# A minibinder against a pyridoxamine 5'-phosphate oxidase family protein

The starting design is a 66-residue minibinder that rests two helices and two loops on a pyridoxamine 5'-phosphate oxidase family protein from Gammaproteobacteria. All structures and binding effects here are model predictions, and experiments could show something different.

Target: MMNEDVKKSIKESVLCWLATSNENGEPNVSPKEIFDAYDDNSLLIANVASPNSVNNINKNKHVCISFVDIFKQKGYKLKGVAEVVTPEEKSFVHLLKELKHLSGDNYPIKSIIKIEVNSVAPIIAPSYWLFPEKTTEKSMIEQSLSTYRVKK

Starting binder: MSDKELFEKVRRGEIPEDLDPAAQASYRRLAEKGLKVYPDLEVEDDIGAKIIFAAMGVPNSAFDFD

The binder's helix 2 lies against target K11, E33 and L102. The following loop runs from target D69 and F71 along the target's tail, R149 to K151. Helix 3 covers target I70, F71 and Y148, and the binder's terminal D66 sits among target S30, K32 and S53.

Each mutant is made from, and compared with, the parent sequence, meaning the best design so far. Substitutions are always in the binder.

## The central loop and its neighbors

Problem: Would E44T be a gain or a loss for binding to the target?

Solution: Neither, by prediction, so the parent stays. Threonine keeps the central loop's backbone hydrogen bond to target R149, adds another to that residue's backbone and reaches target K151. The glutamate's charge seems dispensable.

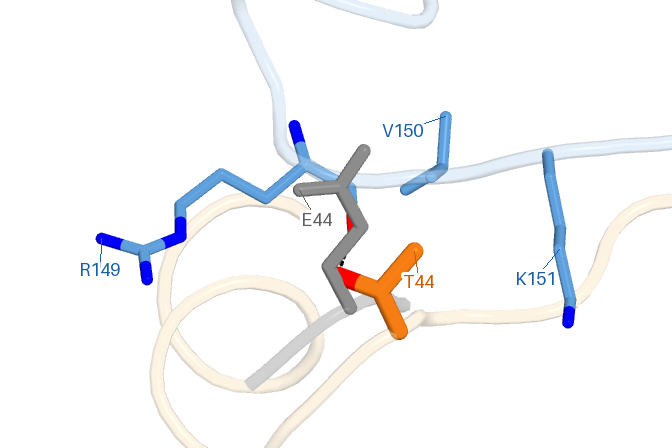
E44T beside target R149, V150 and K151, with the old side chain gray, the new one orange and target residues blue. Dashes in these pictures mark polar contacts in a single prediction; a bond that most other predictions lack is treated as absent in the text.

Problem: Are Y38S, V58P and D64E together expected to increase affinity?

Solution: No, a decrease is expected, and the mutant cannot be placed reliably. Serine lacks the ring that Y38 lays on target F71 and I141, and probably the reach to bond with target D69. Proline may also distort the terminal loop near target E33.

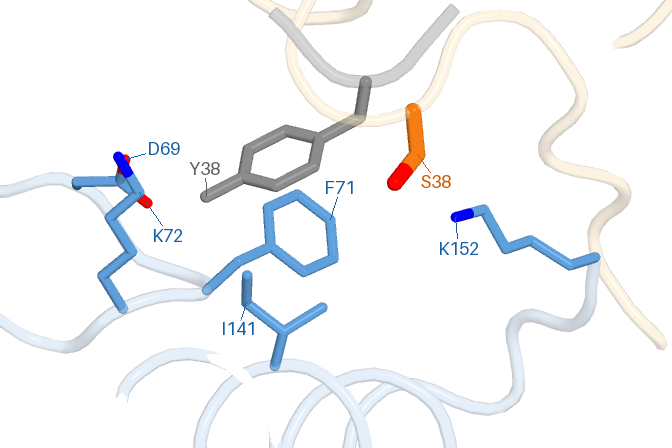
Y38S with target D69, F71 and I141.

Problem: Do R29K, V37F and E44Y compromise recognition of the target?

Solution: Yes, severely in the model, which finds no convincing arrangement. Binder R29 forms a salt bridge with target E33 and a hydrogen bond to the target L102 backbone. Lysine may struggle to do both, though either new aromatic ring could also interfere.

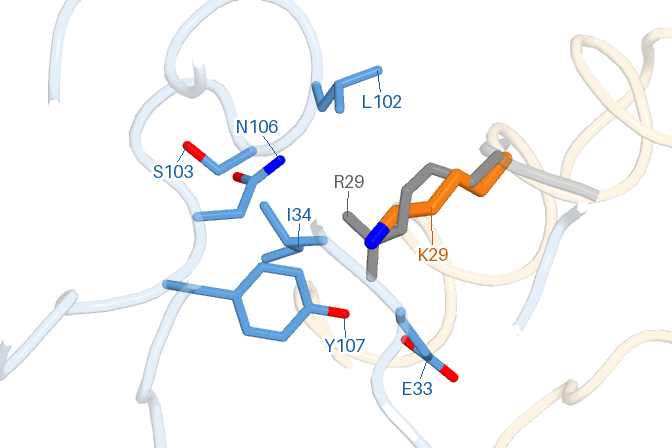
R29K with target E33, I34 and L102.

Problem: Are L41F, E42R and F63R likely to be harmful to binding?

Solution: No, they are predicted to help greatly, and this mutant becomes the parent. F41 keeps leucine's contacts with target F71 and V150 and adds L145 and K152, plausibly filling a hydrophobic patch better. R42 retains the backbone bond to target K151, while R63 has no lasting contact. The individual contributions are unresolved.

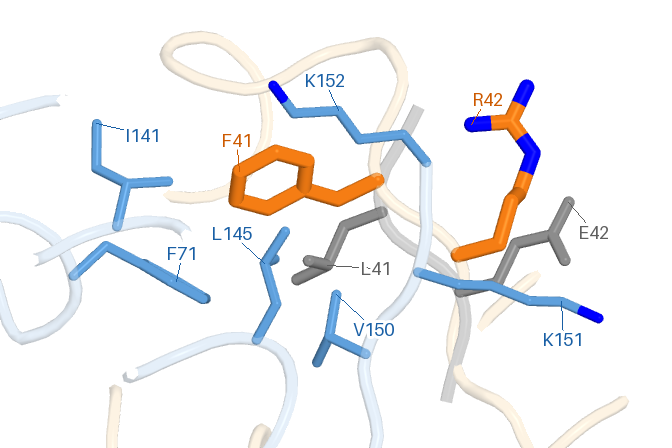
L41F and E42R with target F71, L145, V150, K151 and K152.

Problem: I'm tempted to drop the mutant with F41Y, E44R and F65Y. Would I miss a better binder?

Solution: No, predicted binding falls sharply. Positions 41 and 44 keep their partners, while Y65 loses a backbone hydrogen bond to target S30. A hydroxyl in the hydrophobic patch, or an arginine beside target R149 and K151, might also be costly.

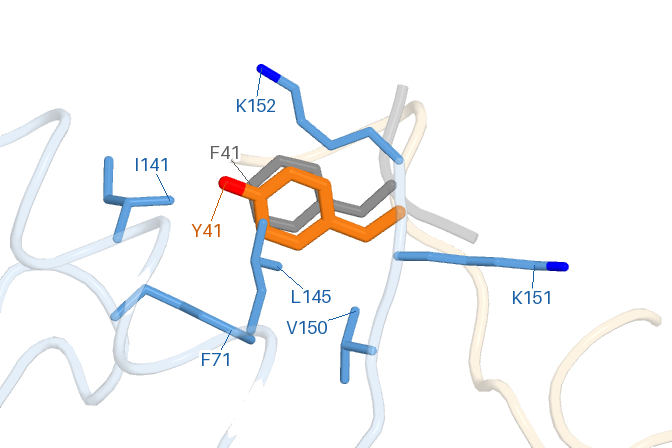
F41Y with target F71, L145 and V150.

## The helices and their flanking loops

Problem: Would G57R be a gain or a loss?

Solution: A predicted gain, and it joins the parent. Like glycine, arginine only grazes target V14, L15 and E33. However, neighboring binder V58 gains packing on target P31 and a backbone hydrogen bond to target E33, suggesting that the loop settles into a better position.

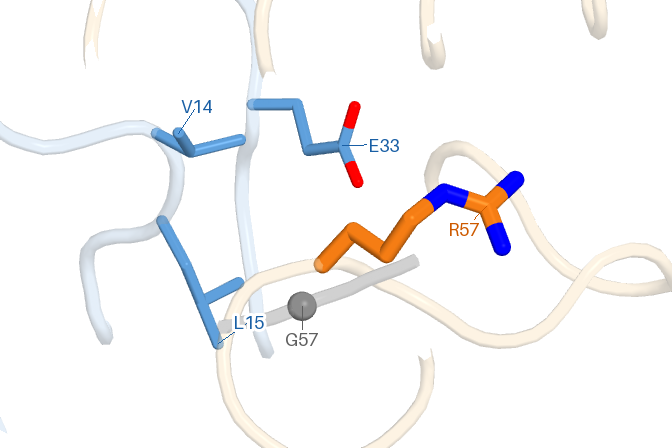
G57R near target V14, L15 and E33.

Problem: Should L30M, D40N and D45W raise affinity?

Solution: No, a large decrease is expected, with no dependable binding geometry. Binder L30 and D40 are peripheral, but D45 pairs with target R149. Tryptophan cannot form that salt bridge, making it a suspect.

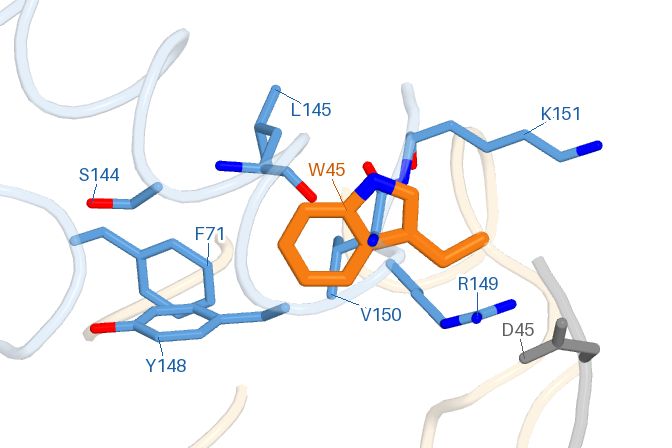
D45W near target Y148, R149 and V150, with the mutant laid onto the parent's pose.

Problem: Do S26Q, L30F and A55L compromise recognition?

Solution: Yes, predicted recognition is much poorer. F30 now packs against target V14, and L55 against target I70 and Y148, but Q26 loses serine's hydrogen bond to target E33. The added bulk may crowd both helices.

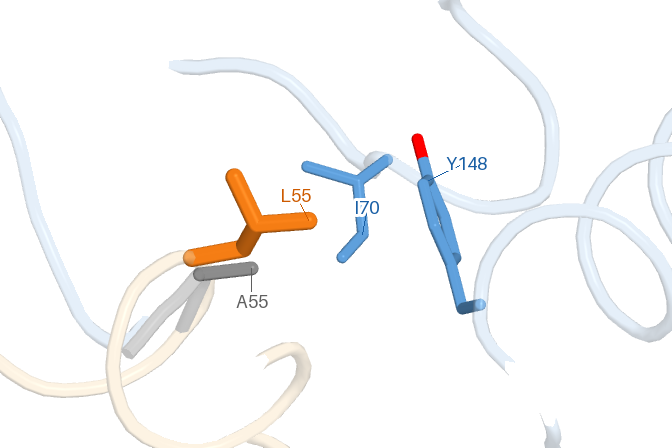
A55L with target I70 and Y148.

Problem: Are R29T, D40N and V43F likely to be harmful?

Solution: Yes, very harmful in the model, and the mutant's placement is uncertain. Threonine is short and uncharged, so it cannot replace arginine's salt bridge to target E33. The two loop substitutions, at positions only brushing the target's tail, may contribute too.

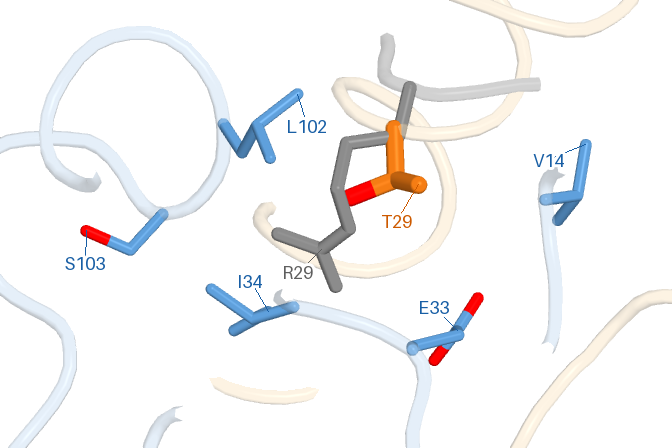
R29T with target E33, I34 and L102.

Problem: Would leaving V43L off the panel mean missing a better binder?

Solution: No, computed binding declines steeply. Valine skims target R149, V150 and K151, and leucine still skims the first two. So small a contact change does not explain the result.

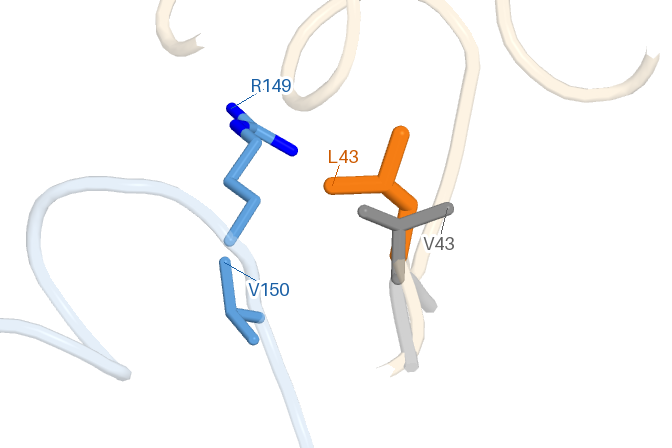
V43L near target R149 and V150.

Problem: Would S26W be a gain or a loss?

Solution: A large predicted loss. Tryptophan leans on target E33 without serine's hydrogen bond, and binder R29 and V58 both stop packing against that glutamate. Together with the S26Q mutant, this suggests that a small polar side chain fits best.

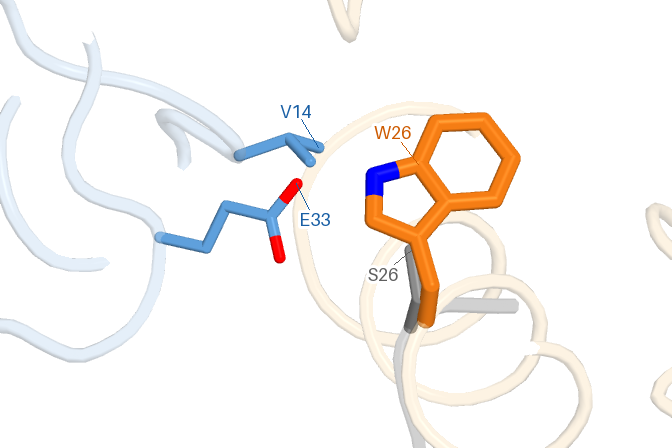
S26W with target V14 and E33.

Problem: Are K33W, Y38V and E44D expected to increase affinity?

Solution: No, a large drop is expected, and no trustworthy complex emerges. Binder K33 lies against target K11 and L102 and bonds to the target S13 backbone, a role tryptophan probably fills poorly. Valine also removes the hydroxyl that Y38 offers target D69.

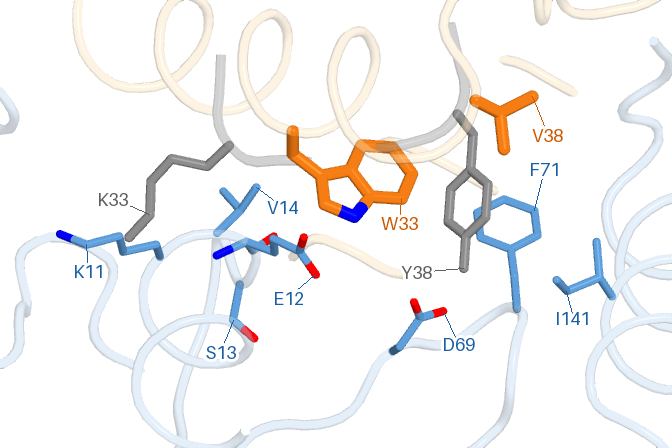
K33W and Y38V with target K11, S13, D69 and F71, with the mutant laid onto the parent's pose.

## The terminal loop and the wider interface

Problem: Do E44T, A62Q and F65N compromise recognition?

Solution: No, predicted recognition improves, and all three enter the parent. T44 again adds a hydrogen bond to the target R149 backbone. Q62 has no persistent contact, and N65 only grazes target P31, where phenylalanine packed. Since E44T alone was neutral in the starting design, the gain may depend on its companions or the newer parent.

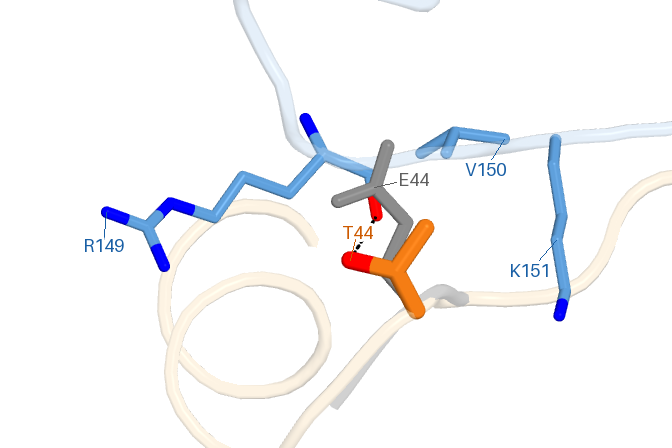
E44T with target R149, V150 and K151.

Problem: Are R42E, V43I and V58F likely to be harmful?

Solution: Yes, strongly so by prediction. Positions 42 and 43 change their contacts little. F58 reaches target L15 and W17 but stops packing on target E33, keeping only the backbone bond there. The ring may be too large for that spot.

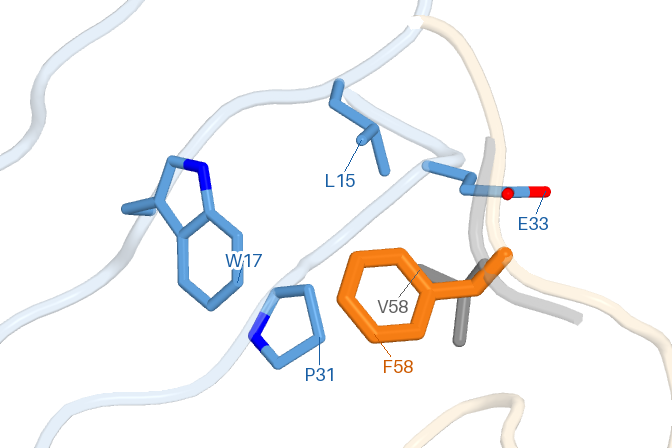
V58F with target L15, W17, P31 and E33.

Problem: If I skip the mutant with R29Y, K33A and R42Y, do I miss a better binder?

Solution: No, modelled binding is far weaker, with no clear docking position. Helix 2 gives up two long, positive side chains, probably losing its links to target E33 and S13 at once. The role of R42Y is unclear.

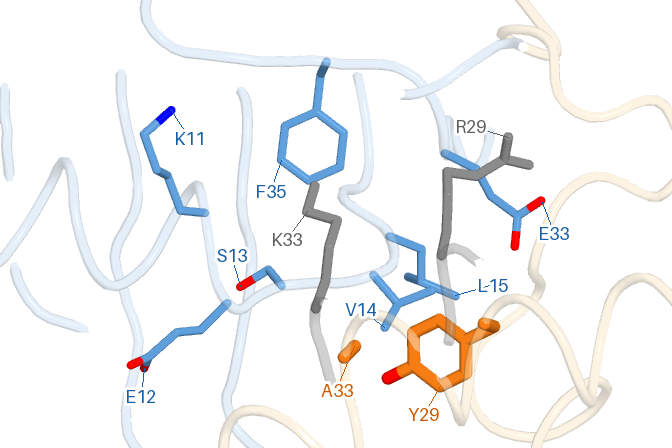
R29Y and K33A with target K11, S13 and E33, with the mutant laid onto the parent's pose.

Problem: Would D40N, V58F and D66N be a gain or a loss?

Solution: A heavy predicted loss. Binder D66 forms a salt bridge with target K32 and hydrogen bonds with target N28, S30, N52 and S53, whereas neutral N66 merely brushes N52. That network likely needs the negative side chain, although F58 also loses its contacts with target E33.

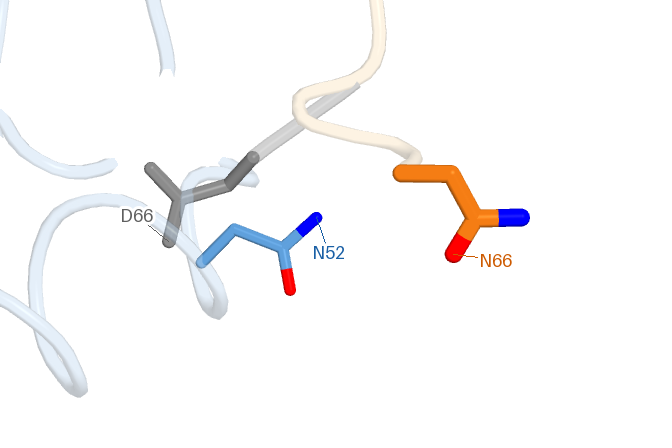
D66N near target N52, with the parent laid onto the mutant's pose.

Problem: Should F41L, R42E and M56L increase affinity?

Solution: No, a large decrease is expected. L41 gives up target L145 and K152, while E42 still contacts target K151 and L56 still rests on target I70. Reversing two earlier substitutions supports their value but does not isolate either.

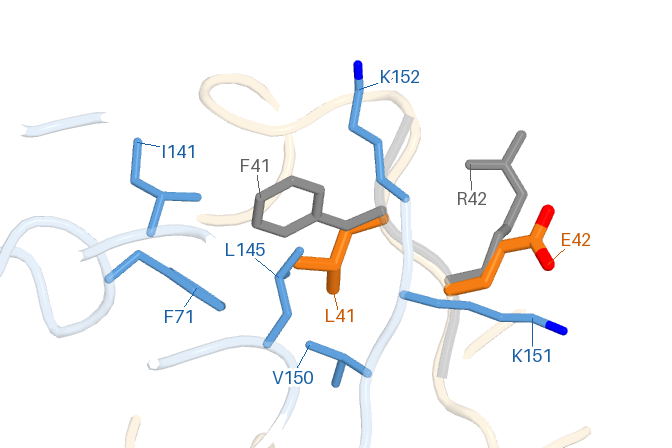
F41L and R42E with target F71, L145, V150 and K151.

## What this target wants from a binder

The best design carries L41F, E42R, E44T, G57R, A62Q, F63R and F65N. Its interface is confidently modelled, and its predicted binding is far better than the start's.

Final binder: MSDKELFEKVRRGEIPEDLDPAAQASYRRLAEKGLKVYPDFRVTDDIGAKIIFAAMRVPNSQRDND

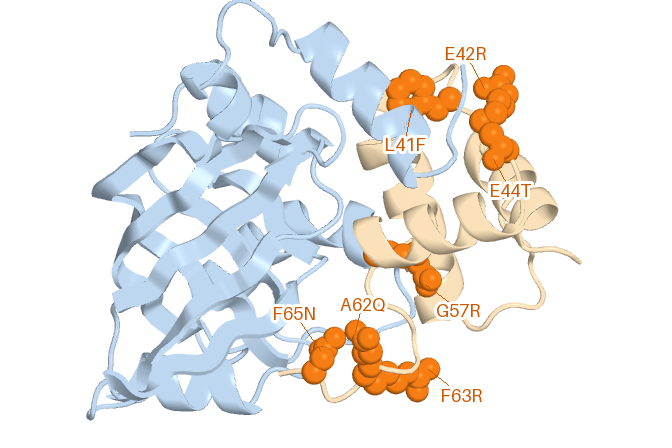
The final complex, with the target pale blue, the binder pale orange and side chains that differ from the start as orange spheres.

The predictions favor polar anchors around a hydrophobic center, though much of the evidence comes from combined substitutions. On helix 2, they favor small S26 and positive R29 beside target E33, with K33 reaching the target S13 backbone. In the central loop, they favor Y38 for target D69 and F71, and F41 for the patch around target L145. R42 and T44 pair their backbones with the target's tail, while negative D45 meets target R149.

Helix 3 supplies aliphatic packing through I51, I52 and M56. In the terminal loop, the models prefer R57, a compact V58 and an acidic D66 facing target K32. They argue against bulk at binder positions 26 and 58, replacing V43, and removing the charged anchors. Extra contacts alone do not ensure better predicted binding.